The target is a DUF4440 domain-containing protein from Bacillota, possibly a single domain of it.

Target sequence: MKDAIQTSKTIWNAMHEENKEALETYIMPNAWFVHMGITADRDEEIAIIMKRGIVYDTINIEKQEVNTVGPVTFVYSKMKLTAIVNGQSVTNPFVVTEAYIEEEGKLRLASMSYTRINY

Starting antibody Fv, with heavy (HC) and light (LC) chains each numbered sequentially: VH: QVQLLESGGKLVKPGGSLRLSCAASGFTVYEHNMIWIRQAPGKGLEWISYIRRRSVFTIYADSLMGRFTISRDNAKNSLYLQMNSLRTEDTAVYYCARRLNIGFGVLLDDNDEEHWGQGTLVTVSS VL: DIVMTQSPLSLPVTPGEPASISCRSSQSLLHQVLGQTLEWYLQKPGQSPQLLIYLASKRASGVPDRFSGSGSGTDFTLKISRVEAEDAGVYYCMQYLNGPLTFGGGTKVEIK

Here is the predicted structure of the unmutated complex.
Amino acid sequence: MKDAIQTSKTIWNAMHEENKEALETYIMPNAWFVHMGITADRDEEIAIIMKRGIVYDTINIEKQEVNTVGPVTFVYSKMKLTAIVNGQSVTNPFVVTEAYIEEEGKLRLASMSYTRINY
Amino acid sequence: QVQLLESGGKLVKPGGSLRLSCAASGFTVYEHNMIWIRQAPGKGLEWISYIRRRSVFTIYADSLMGRFTISRDNAKNSLYLQMNSLRTEDTAVYYCARRLNIGFGVLLDDNDEEHWGQGTLVTVSS
Amino acid sequence: DIVMTQSPLSLPVTPGEPASISCRSSQSLLHQVLGQTLEWYLQKPGQSPQLLIYLASKRASGVPDRFSGSGSGTDFTLKISRVEAEDAGVYYCMQYLNGPLTFGGGTKVEIK
């Protein structure tokens, strides 16, 4: 029904482009983000991006899988992410779990969790 | 301007209970990471507990083992410390403080001020 | 628990001279997400503590530029380029990498 893959790609592009308006549009106000065990709310996550605490240098999405469970649409994004964190470029493989809920006729992100792949 | 005012410190017998208050003005307590810290007379600083902004997540010093509970009342814009089973070693000045919000090596707040209250003295003595 | 060790315990300083305070942690304070999780505080006589330095090296608002922090990992230094009478007090380092949050034992700076 809603294109969860397209919404996911829009959000990832907004993180790369540092597009605050797009992030605020597609992310629920009470959404949480988990990075390496650290929880940030939406406003904190946007502040991290805008202040370049993390710079999304290369977002290589390798595949995305969608699973709808009741009112929640999950996107599982397998990727190789190169980011600049604390002034250093790091590359990590992730499966990112993205949870979407429909609000006012569009999908908005309610949760995003980064799971590092340990090969 | 930003102010924190602790209250409720008094003389209490060992085994007793006491609730400390921290009234905040100039900011919304719910929007900030908040902590309690104490200082025994003539001693250094000891962290007690932490409560995360916009959350029920709390952490405590291991030595206080369920005797102390941090809480927040958003309607009163206040932070609390409930202290139970008090011991003489709990004698200290108790401070509340607003923590800086830092993530990914950057300050997430527009202002880089951390604020402490002036403290309230708890004396635990027979 | 992360143990924070400060030296010296007491530091008498002549006004206008530099001062240097060391803080060592029992493990690295570098967090991939949070950065260098080390802060410096000053407690002046009769006052509550005030933040001087966060992220090991960044001065808090209103802190004079004679204060500087440096170091990484397990070894950190606070320097005062020219000590003034108002700088007297006890200096503490603190780590916030892991709970419980822990402070160093303090360094008392006395103006001679």
């Amino acid at each position: 029904m809603k294109d969860a893959i397209q919404t996911s790609k829009t959000i990832w592009n907004a993180m790369h482009e540092e597009n605050k308006e797009a992030l605020e549009t597609y992310i629920m106000p009470n959404a949480w983000f988990v990075h390496m065990g650290i929880t940030a709310d939406r406003d904190e996550e946007i502040a991290i991006i805008m202040k370049r605490g993390i710079v999304y240098d290369t977002i290589n999405i390798e595949k995305q899988e969608v699973n709808t469970v009741g009112p929640v649409t999950f996107v599982y994004s397998k990727m190789k992410l190169t980011a600049i964190v604390n002034g250093q470029s790091v590359t990590n493989p992730f499966v990112v779990t993205e949870a979407y809920i429909e609000e006012e006729g569009k999908l908005r992100l309610a949760s995003m969790s980064y799971t590092r792949i340990n090969y | 301007q930003v102010q924190l005012l602790e209250s409720g410190g008094k003389l209490v017998k060992p085994g007793g209970s006491l609730r400390l208050s921290c009234a905040a003005s100039g900011f919304t307590v719910y929007e900030h990471n908040m902590i309690w810290i104490r200082q025994a007379p003539g001693k250094g600083l000891e962290w007690i507990s932490y409560i995360r902004r916009r959350s029920v997540f709390t952490i405590y010093a291991d030595s206080l083992m369920g005797r102390f509970t941090i809480s927040r009342d958003n309607a009163k814009n206040s932070l609390y410390l409930q202290m139970n089973s008090l011991r003489t070693e709990d004698t200290a000045v108790y401070y509340c403080a607003r923590r800086l919000n830092i993530g990914f090596g950057v300050l997430l707040d527009d202002n880089d001020e951390e604020h402490w209250g002036q403290g309230t003295l708890v004396t635990v003595s027979s | 628990d992360i143990v924070m060790t400060q030296s010296p315990l007491s530091l008498p300083v002549t006004p206008g001279e530099p001062a240097s305070i060391s803080c060592r942690s029992s493990q690295s304070l570098l967090h991939q997400v949070l950065g260098q999780t080390l802060e410096w505080y000053l407690q002046k006589p009769g006052q509550s503590p005030q933040l001087l330095i966060y992220l090991a090296s960044k001065r808090a608002s209103g802190v004079p530029d004679r204060f500087s922090g440096s170091g990484s990992g397990t070894d950190f230094t606070l320097k005062i380029s020219r000590v003034e009478a108002e700088d007297a007090g006890v200096y503490y380092c603190m780590q916030y990498l892991n709970g419980p949050l822990t402070f160093g034992g303090g360094t008392k700076v006395e103006i001679k």

All structures and binding effects described here are predicted by computation, not measured.

The first design, HC Arg53Tyr/Asp109Asn, is predicted to bind far more weakly than the starting antibody. In CDR-H2, Arg53 forms salt bridges with target Asp41 and Glu44, whereas Tyr53 lies against target Thr39 and hydrogen-bonds to its backbone. HC Arg54 gains target Glu44 but releases Asp43, and HC Asn101 loses its hydrogen bond to target Glu44. Removing a positive charge from this acidic patch is the likely cost, although Asp109Asn, which ends a marginal contact with target Lys51, may contribute.

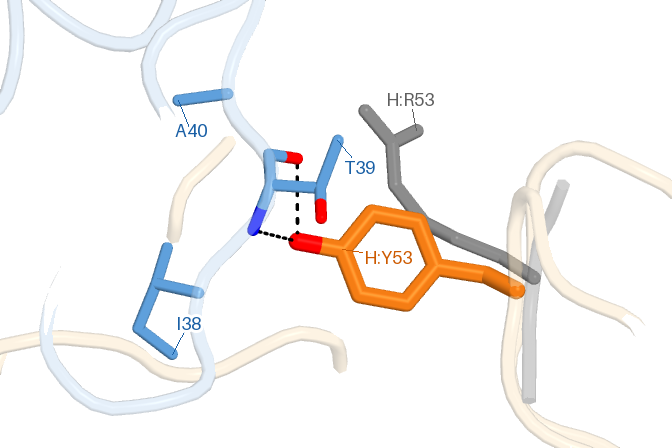
HC Arg53Tyr near target Ile38, Thr39 and Ala40, with the old binder laid onto the new pose; in close-ups, old side chains are gray, new ones orange and target residues blue. Only one of the repeated predictions is pictured each time, with dashes for its possible hydrogen bonds; the discussion ignores those that don't recur across predictions.

Combining HC Leu107Trp with LC Val33Leu has a strongly negative predicted effect. Trp107 in CDR-H3 keeps the backbone hydrogen bond to target Lys51 and adds nothing. In CDR-L1, Leu33 leaves target Met36 and Ile38 for His35 and Val85, while neighboring LC Gln32 loses its backbone hydrogen bond to target Asn86. This rearrangement may be responsible, but the mutations are not tested separately.

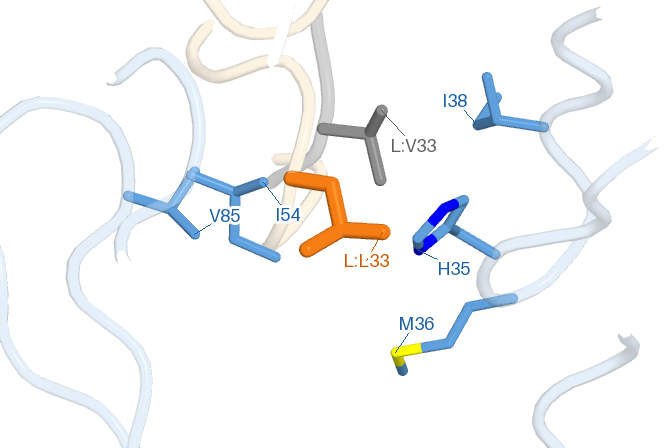
LC Val33Leu with target His35, Met36, Ile38, Ile54 and Val85.

HC Arg54Ala/Ser55Pro is predicted to bind much worse. In the parent, still the starting antibody, Arg54 pairs with target Asp41 and Asp43, and Ser55 grazes target Trp32. The mutant cannot be placed reliably on the target, so its contacts are unknown. Alanine cannot form salt bridges and proline restricts the backbone, and either could undermine CDR-H2.

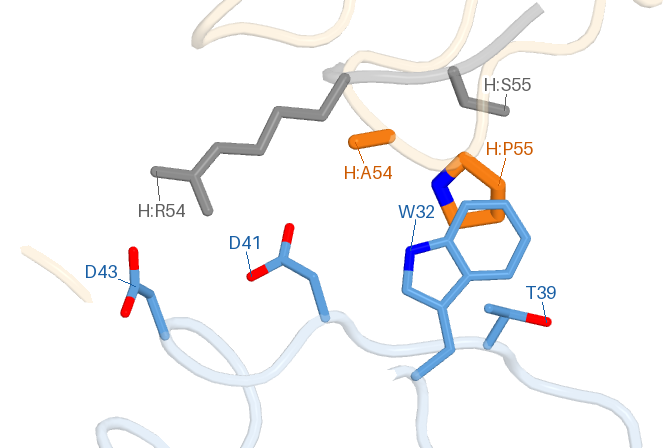
HC Arg54Ala/Ser55Pro laid onto the parent's pose, with target Trp32, Thr39, Asp41 and Asp43.

The single mutation HC Asp110Gly is predicted to weaken binding. This CDR-H3 position makes only marginal contact with target Lys51 before and after, so direct contacts explain little. Glycine may loosen the loop or forfeit a longer-range attraction to the lysine.

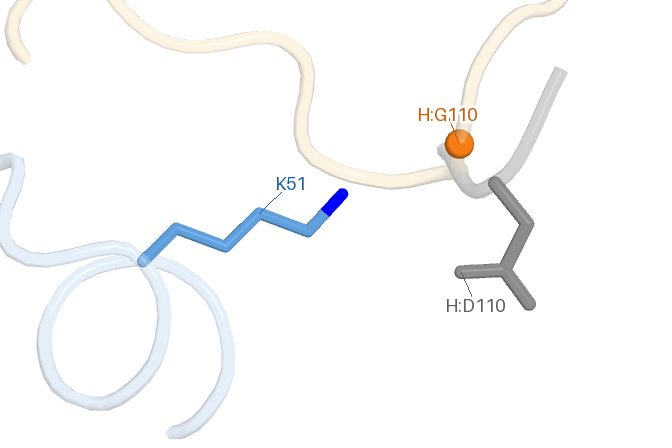
HC Asp110Gly with target Lys51.

With LC Leu101Gln, the antibody is predicted to bind more tightly, and this design becomes the parent. Neither leucine nor glutamine at this CDR-L3 position makes lasting contact with the target. Elsewhere, LC Val33 gains contact with target His35 and HC Leu107 loses its backbone hydrogen bond to target Lys51. These shifts offer no clear explanation, and the benefit is presumably indirect.

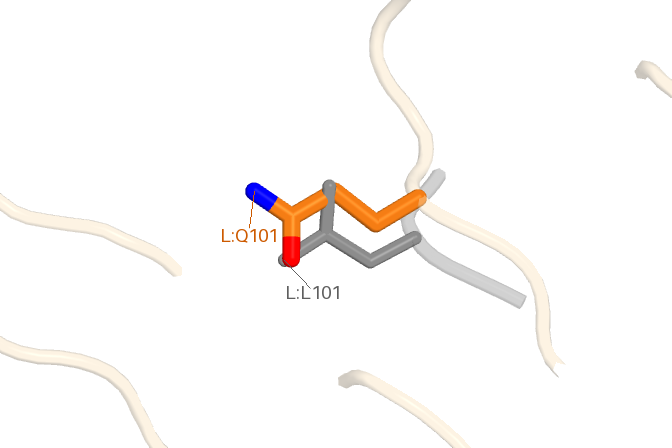
LC Leu101Gln, with no target residue close enough to be drawn.

For HC Gly103Asn with LC Val33Phe, the predicted effect is positive, and both mutations are carried forward. Gly103 in CDR-H3 scarcely reaches target Ile48, whereas Asn103 rests against this helix residue. Phe33 gives up valine's contact with target His35 but keeps Met36, Ile38 and the backbone hydrogen bond to Asn86. Filling space beside Ile48 and offering the nonpolar Met36 and Ile38 a larger surface are both plausible sources of the gain.

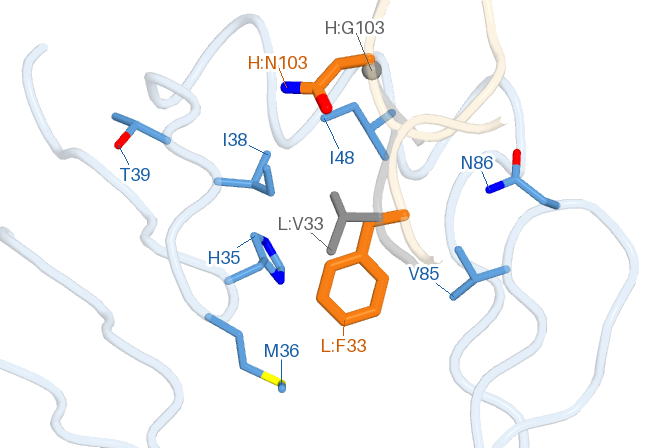
LC Val33Phe and HC Gly103Asn with target His35, Met36, Ile38, Thr39, Ile48, Val85 and Asn86.

HC Asn103Phe with LC Phe33Pro is predicted to bind worse than this new parent. Phe103 extends beyond target Ile48 to Ile38, Thr39, Ala40 and Glu44. Pro33 still touches target Met36 and Ile38, but the backbone hydrogen bond to Asn86 disappears, consistent with proline's lack of an amide hydrogen. The broader contact at HC 103 either fails to offset that loss or is itself a poor fit.

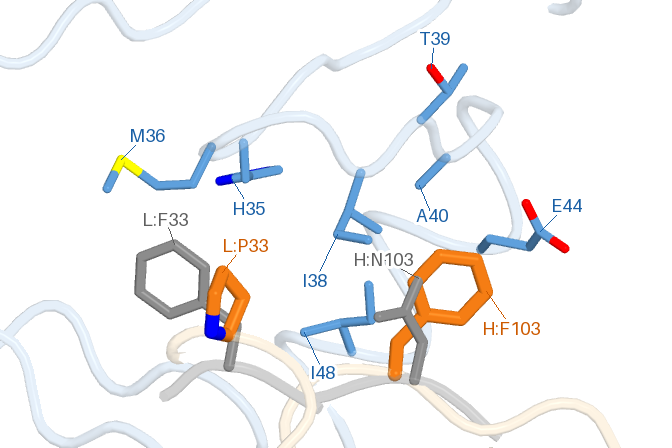
HC Asn103Phe and LC Phe33Pro with target His35, Met36, Ile38, Thr39, Ala40, Glu44 and Ile48.

The next design, HC Leu108Arg/Asp110Phe, is predicted to bind far worse. In the parent, Leu108 lies along the target helix at Glu44, Ala47 and Ile48, and Asp110 now forms a salt bridge with target Lys51. No dependable model of the mutant complex emerges. Placing a charge on a partly nonpolar surface while removing the lysine's acidic partner probably disrupts this side of CDR-H3.

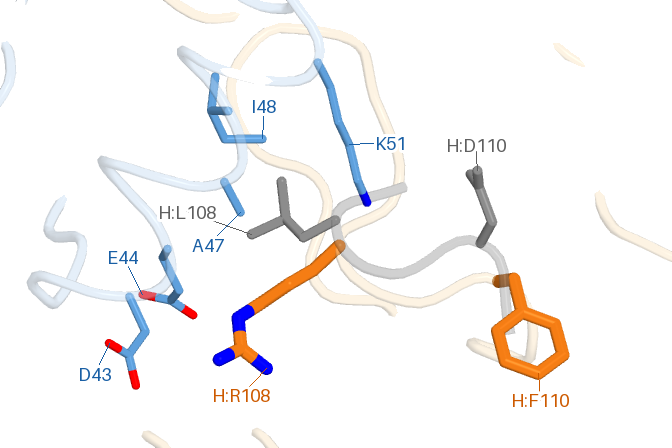
HC Leu108Arg/Asp110Phe with target Asp43, Glu44, Ala47, Ile48 and Lys51.

HC Leu107Gln/Leu108Tyr has a negative predicted effect. Gln107 preserves the backbone hydrogen bond to target Lys51, which is present again in the parent. Tyr108 keeps target Glu44 and Ala47, adds Asp43 and bonds to Lys51 through its backbone, but loses Ile48, which HC Val106 now touches. Leucine may suit this helix face better than tyrosine, though Gln107 could share the cost.

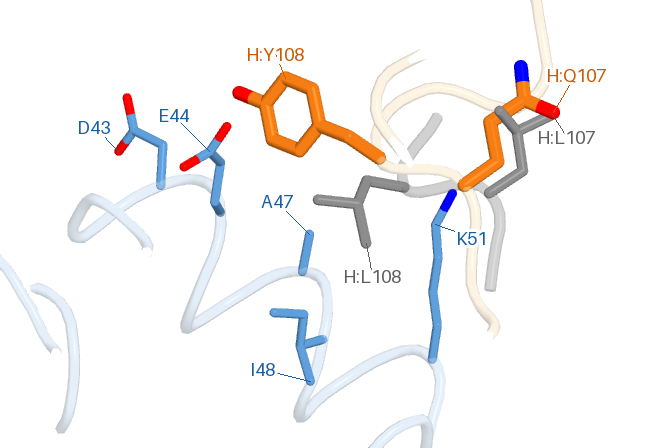
HC Leu107Gln/Leu108Tyr with target Asp43, Glu44, Ala47, Ile48 and Lys51.

HC Ser55Gly leaves predicted binding essentially unchanged, and the parent is retained. Ser55 by now sits against target Trp32, a contact that becomes marginal with glycine. This small CDR-H2 side chain therefore appears to contribute little.

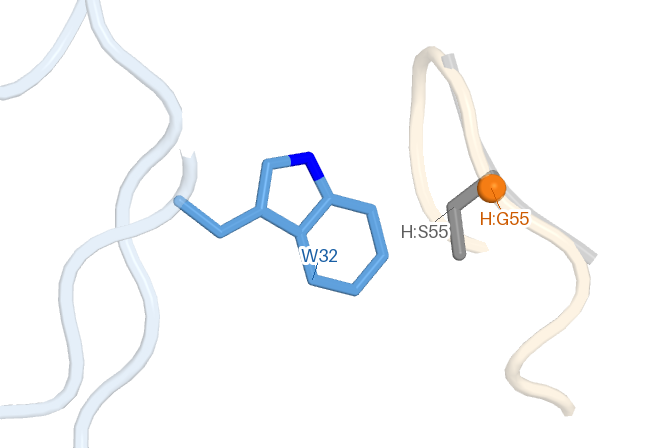
HC Ser55Gly with target Trp32.

A design carrying HC Val106Thr and LC Phe33Ser is predicted to bind much more weakly. Val106 in CDR-H3 touches target Lys51 and Gly53, whereas Thr106 keeps only Lys51. Ser33 stays against target Ile38 but replaces nonpolar contact with Met36 by a hydrogen bond to its backbone, and loses the bond to Asn86. HC Gly105 picks up a backbone hydrogen bond to target Asn86 instead. Both mutations replace a hydrophobic group with a hydroxyl-bearing one, suggesting that the new polar contacts do not repay the lost packing.

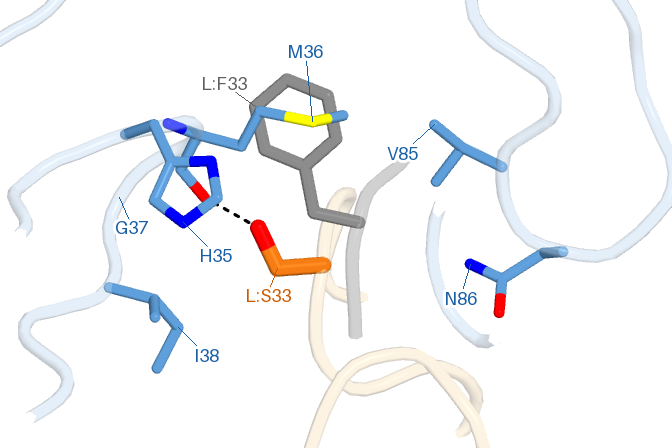
LC Phe33Ser with target His35, Met36, Gly37, Ile38, Val85 and Asn86.

HC Arg54Leu/Leu107Phe is predicted to bind more weakly. Leu54 only brushes target Asp41, and arginine's salt bridges to Asp41 and Asp43 are gone. Phe107 retains the backbone hydrogen bond to target Lys51. HC Arg52 forms a new salt bridge with target Glu44, while HC Val106 and Leu108 lose target Gly53 and Ala47, respectively. As with Arg54Ala, the missing charge is a likely cause, although neither mutation is tested alone.

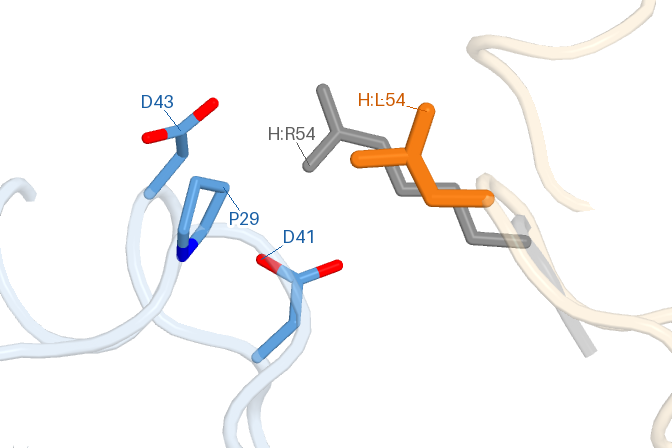
HC Arg54Leu with target Pro29, Asp41 and Asp43.

HC Val56Glu/Asn103Leu is predicted to bind better and becomes the parent. Leu103 keeps asparagine's contact with target Ile48 and extends to Glu44, while HC Arg54 adds close contact with target Asp43. Position 56 in CDR-H2 has no persistent target contact as either residue. A nonpolar side chain against Ile48 is the more direct explanation, but an indirect benefit from Glu56 cannot be excluded.

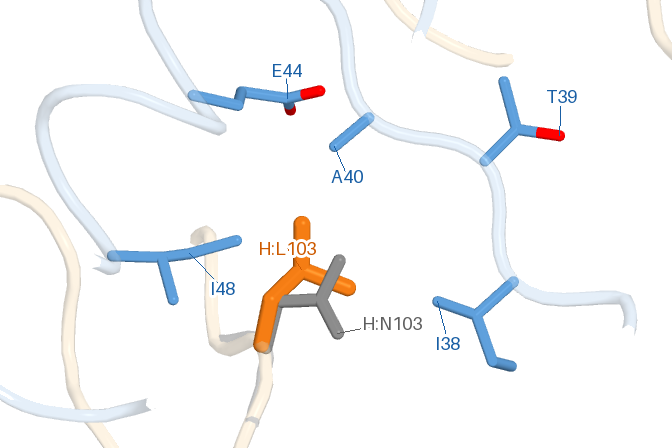
HC Asn103Leu with target Ile38, Thr39, Ala40, Glu44 and Ile48.

For HC Asn101Glu/Leu103Tyr, the predicted effect is negative. Asn101 in CDR-H3 hydrogen-bonds to target Glu44, whereas Glu101 brings a like charge close to it. Tyr103 makes its own hydrogen bond to target Glu44, keeps Ile48 and reaches Ile38 and Ala40. Repulsion probably outweighs these additions, though the tyrosine, like the earlier phenylalanine, may also be too bulky.

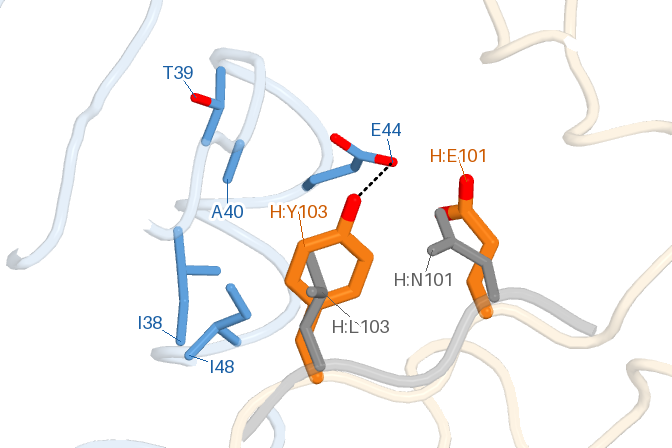
HC Asn101Glu/Leu103Tyr with target Ile38, Thr39, Ala40, Glu44 and Ile48.

Pairing HC Leu107Tyr with LC Gly35Phe gives a design predicted to bind far more weakly. Tyr107 loses the backbone hydrogen bond to target Lys51, and Phe35 in CDR-L1, like glycine, hardly touches target Asn86. LC Gln32 shifts its hydrogen bonding from target Asn86 to the Met36 backbone, LC Leu34 loses target Ile38, and HC Phe104 exchanges target Gly53 for Ile38. The added rings seem to disturb the loops without gaining contacts of their own.

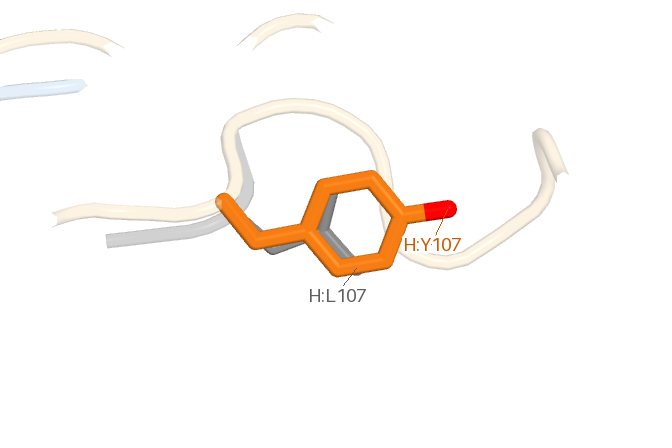
HC Leu107Tyr, with no target residue close enough to be drawn.

HC Phe104Trp/Val106Ile is predicted to bind worse. Phe104 in CDR-H3 sits among target His35, Ile48, Gly53, Ile54 and Val85. Trp104 loses Gly53 and spreads to Met36 and Ile38, and Ile106 adds target Ile48 to valine's contacts. Meanwhile, LC His31 and Phe33 both lose target Ile38, and HC Leu108 loses target Ala47. The larger side chains may be displacing their neighbors from a surface that is already well filled.

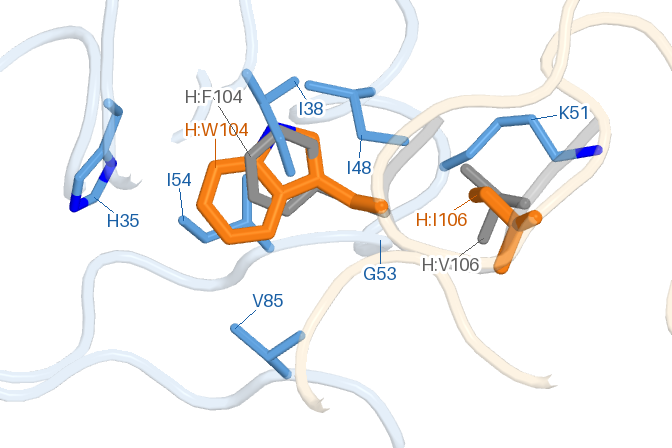
HC Phe104Trp/Val106Ile with target His35, Ile38, Ile48, Lys51, Gly53, Ile54 and Val85.

The best design overall carries HC Val56Glu/Gly103Leu and LC Val33Phe/Leu101Gln. It is predicted to bind far more tightly than the starting antibody, and its interface is modelled with confidence.

Final sequence: VH: QVQLLESGGKLVKPGGSLRLSCAASGFTVYEHNMIWIRQAPGKGLEWISYIRRRSEFTIYADSLMGRFTISRDNAKNSLYLQMNSLRTEDTAVYYCARRLNILFGVLLDDNDEEHWGQGTLVTVSS VL: DIVMTQSPLSLPVTPGEPASISCRSSQSLLHQFLGQTLEWYLQKPGQSPQLLIYLASKRASGVPDRFSGSGSGTDFTLKISRVEAEDAGVYYCMQYLNGPQTFGGGTKVEIK

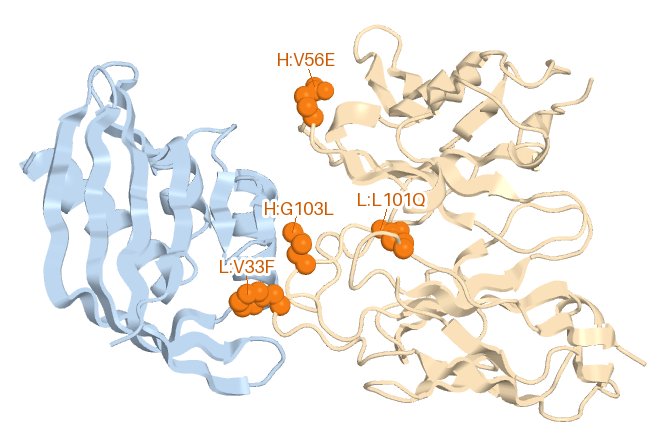
The final complex, with the target in pale blue, the binder in pale orange and side chains that differ from the start as orange spheres.

The predictions favor a binder that meets the target's acidic patch of Asp41, Asp43 and Glu44 with arginines at HC 53 and 54 and a neutral hydrogen-bonding residue at HC 101. On the adjoining nonpolar surface, they favor phenylalanine at HC 104, between target His35, Ile48, Ile54 and Val85, leucines at HC 103 and 108 against the helix, and valine at HC 106 beside target Gly53. Target Lys51 is best served by aspartate at HC 110 and the backbone of HC Leu107. From CDR-L1, the favored arrangement covers target Met36 and Ile38 with phenylalanine at LC 33 and keeps the backbone bond from LC Gln32 to target Asn86. Glutamine at LC 101 helps without touching the target, whereas HC 55 tolerates glycine.

The predictions argue against removing either arginine or the aspartate, placing an acid beside target Glu44, putting serine or proline at LC 33, and introducing larger aromatic residues at HC 103, 104, 107 or 108. Most of these preferences rest on paired mutations, so the contribution of each position remains an inference.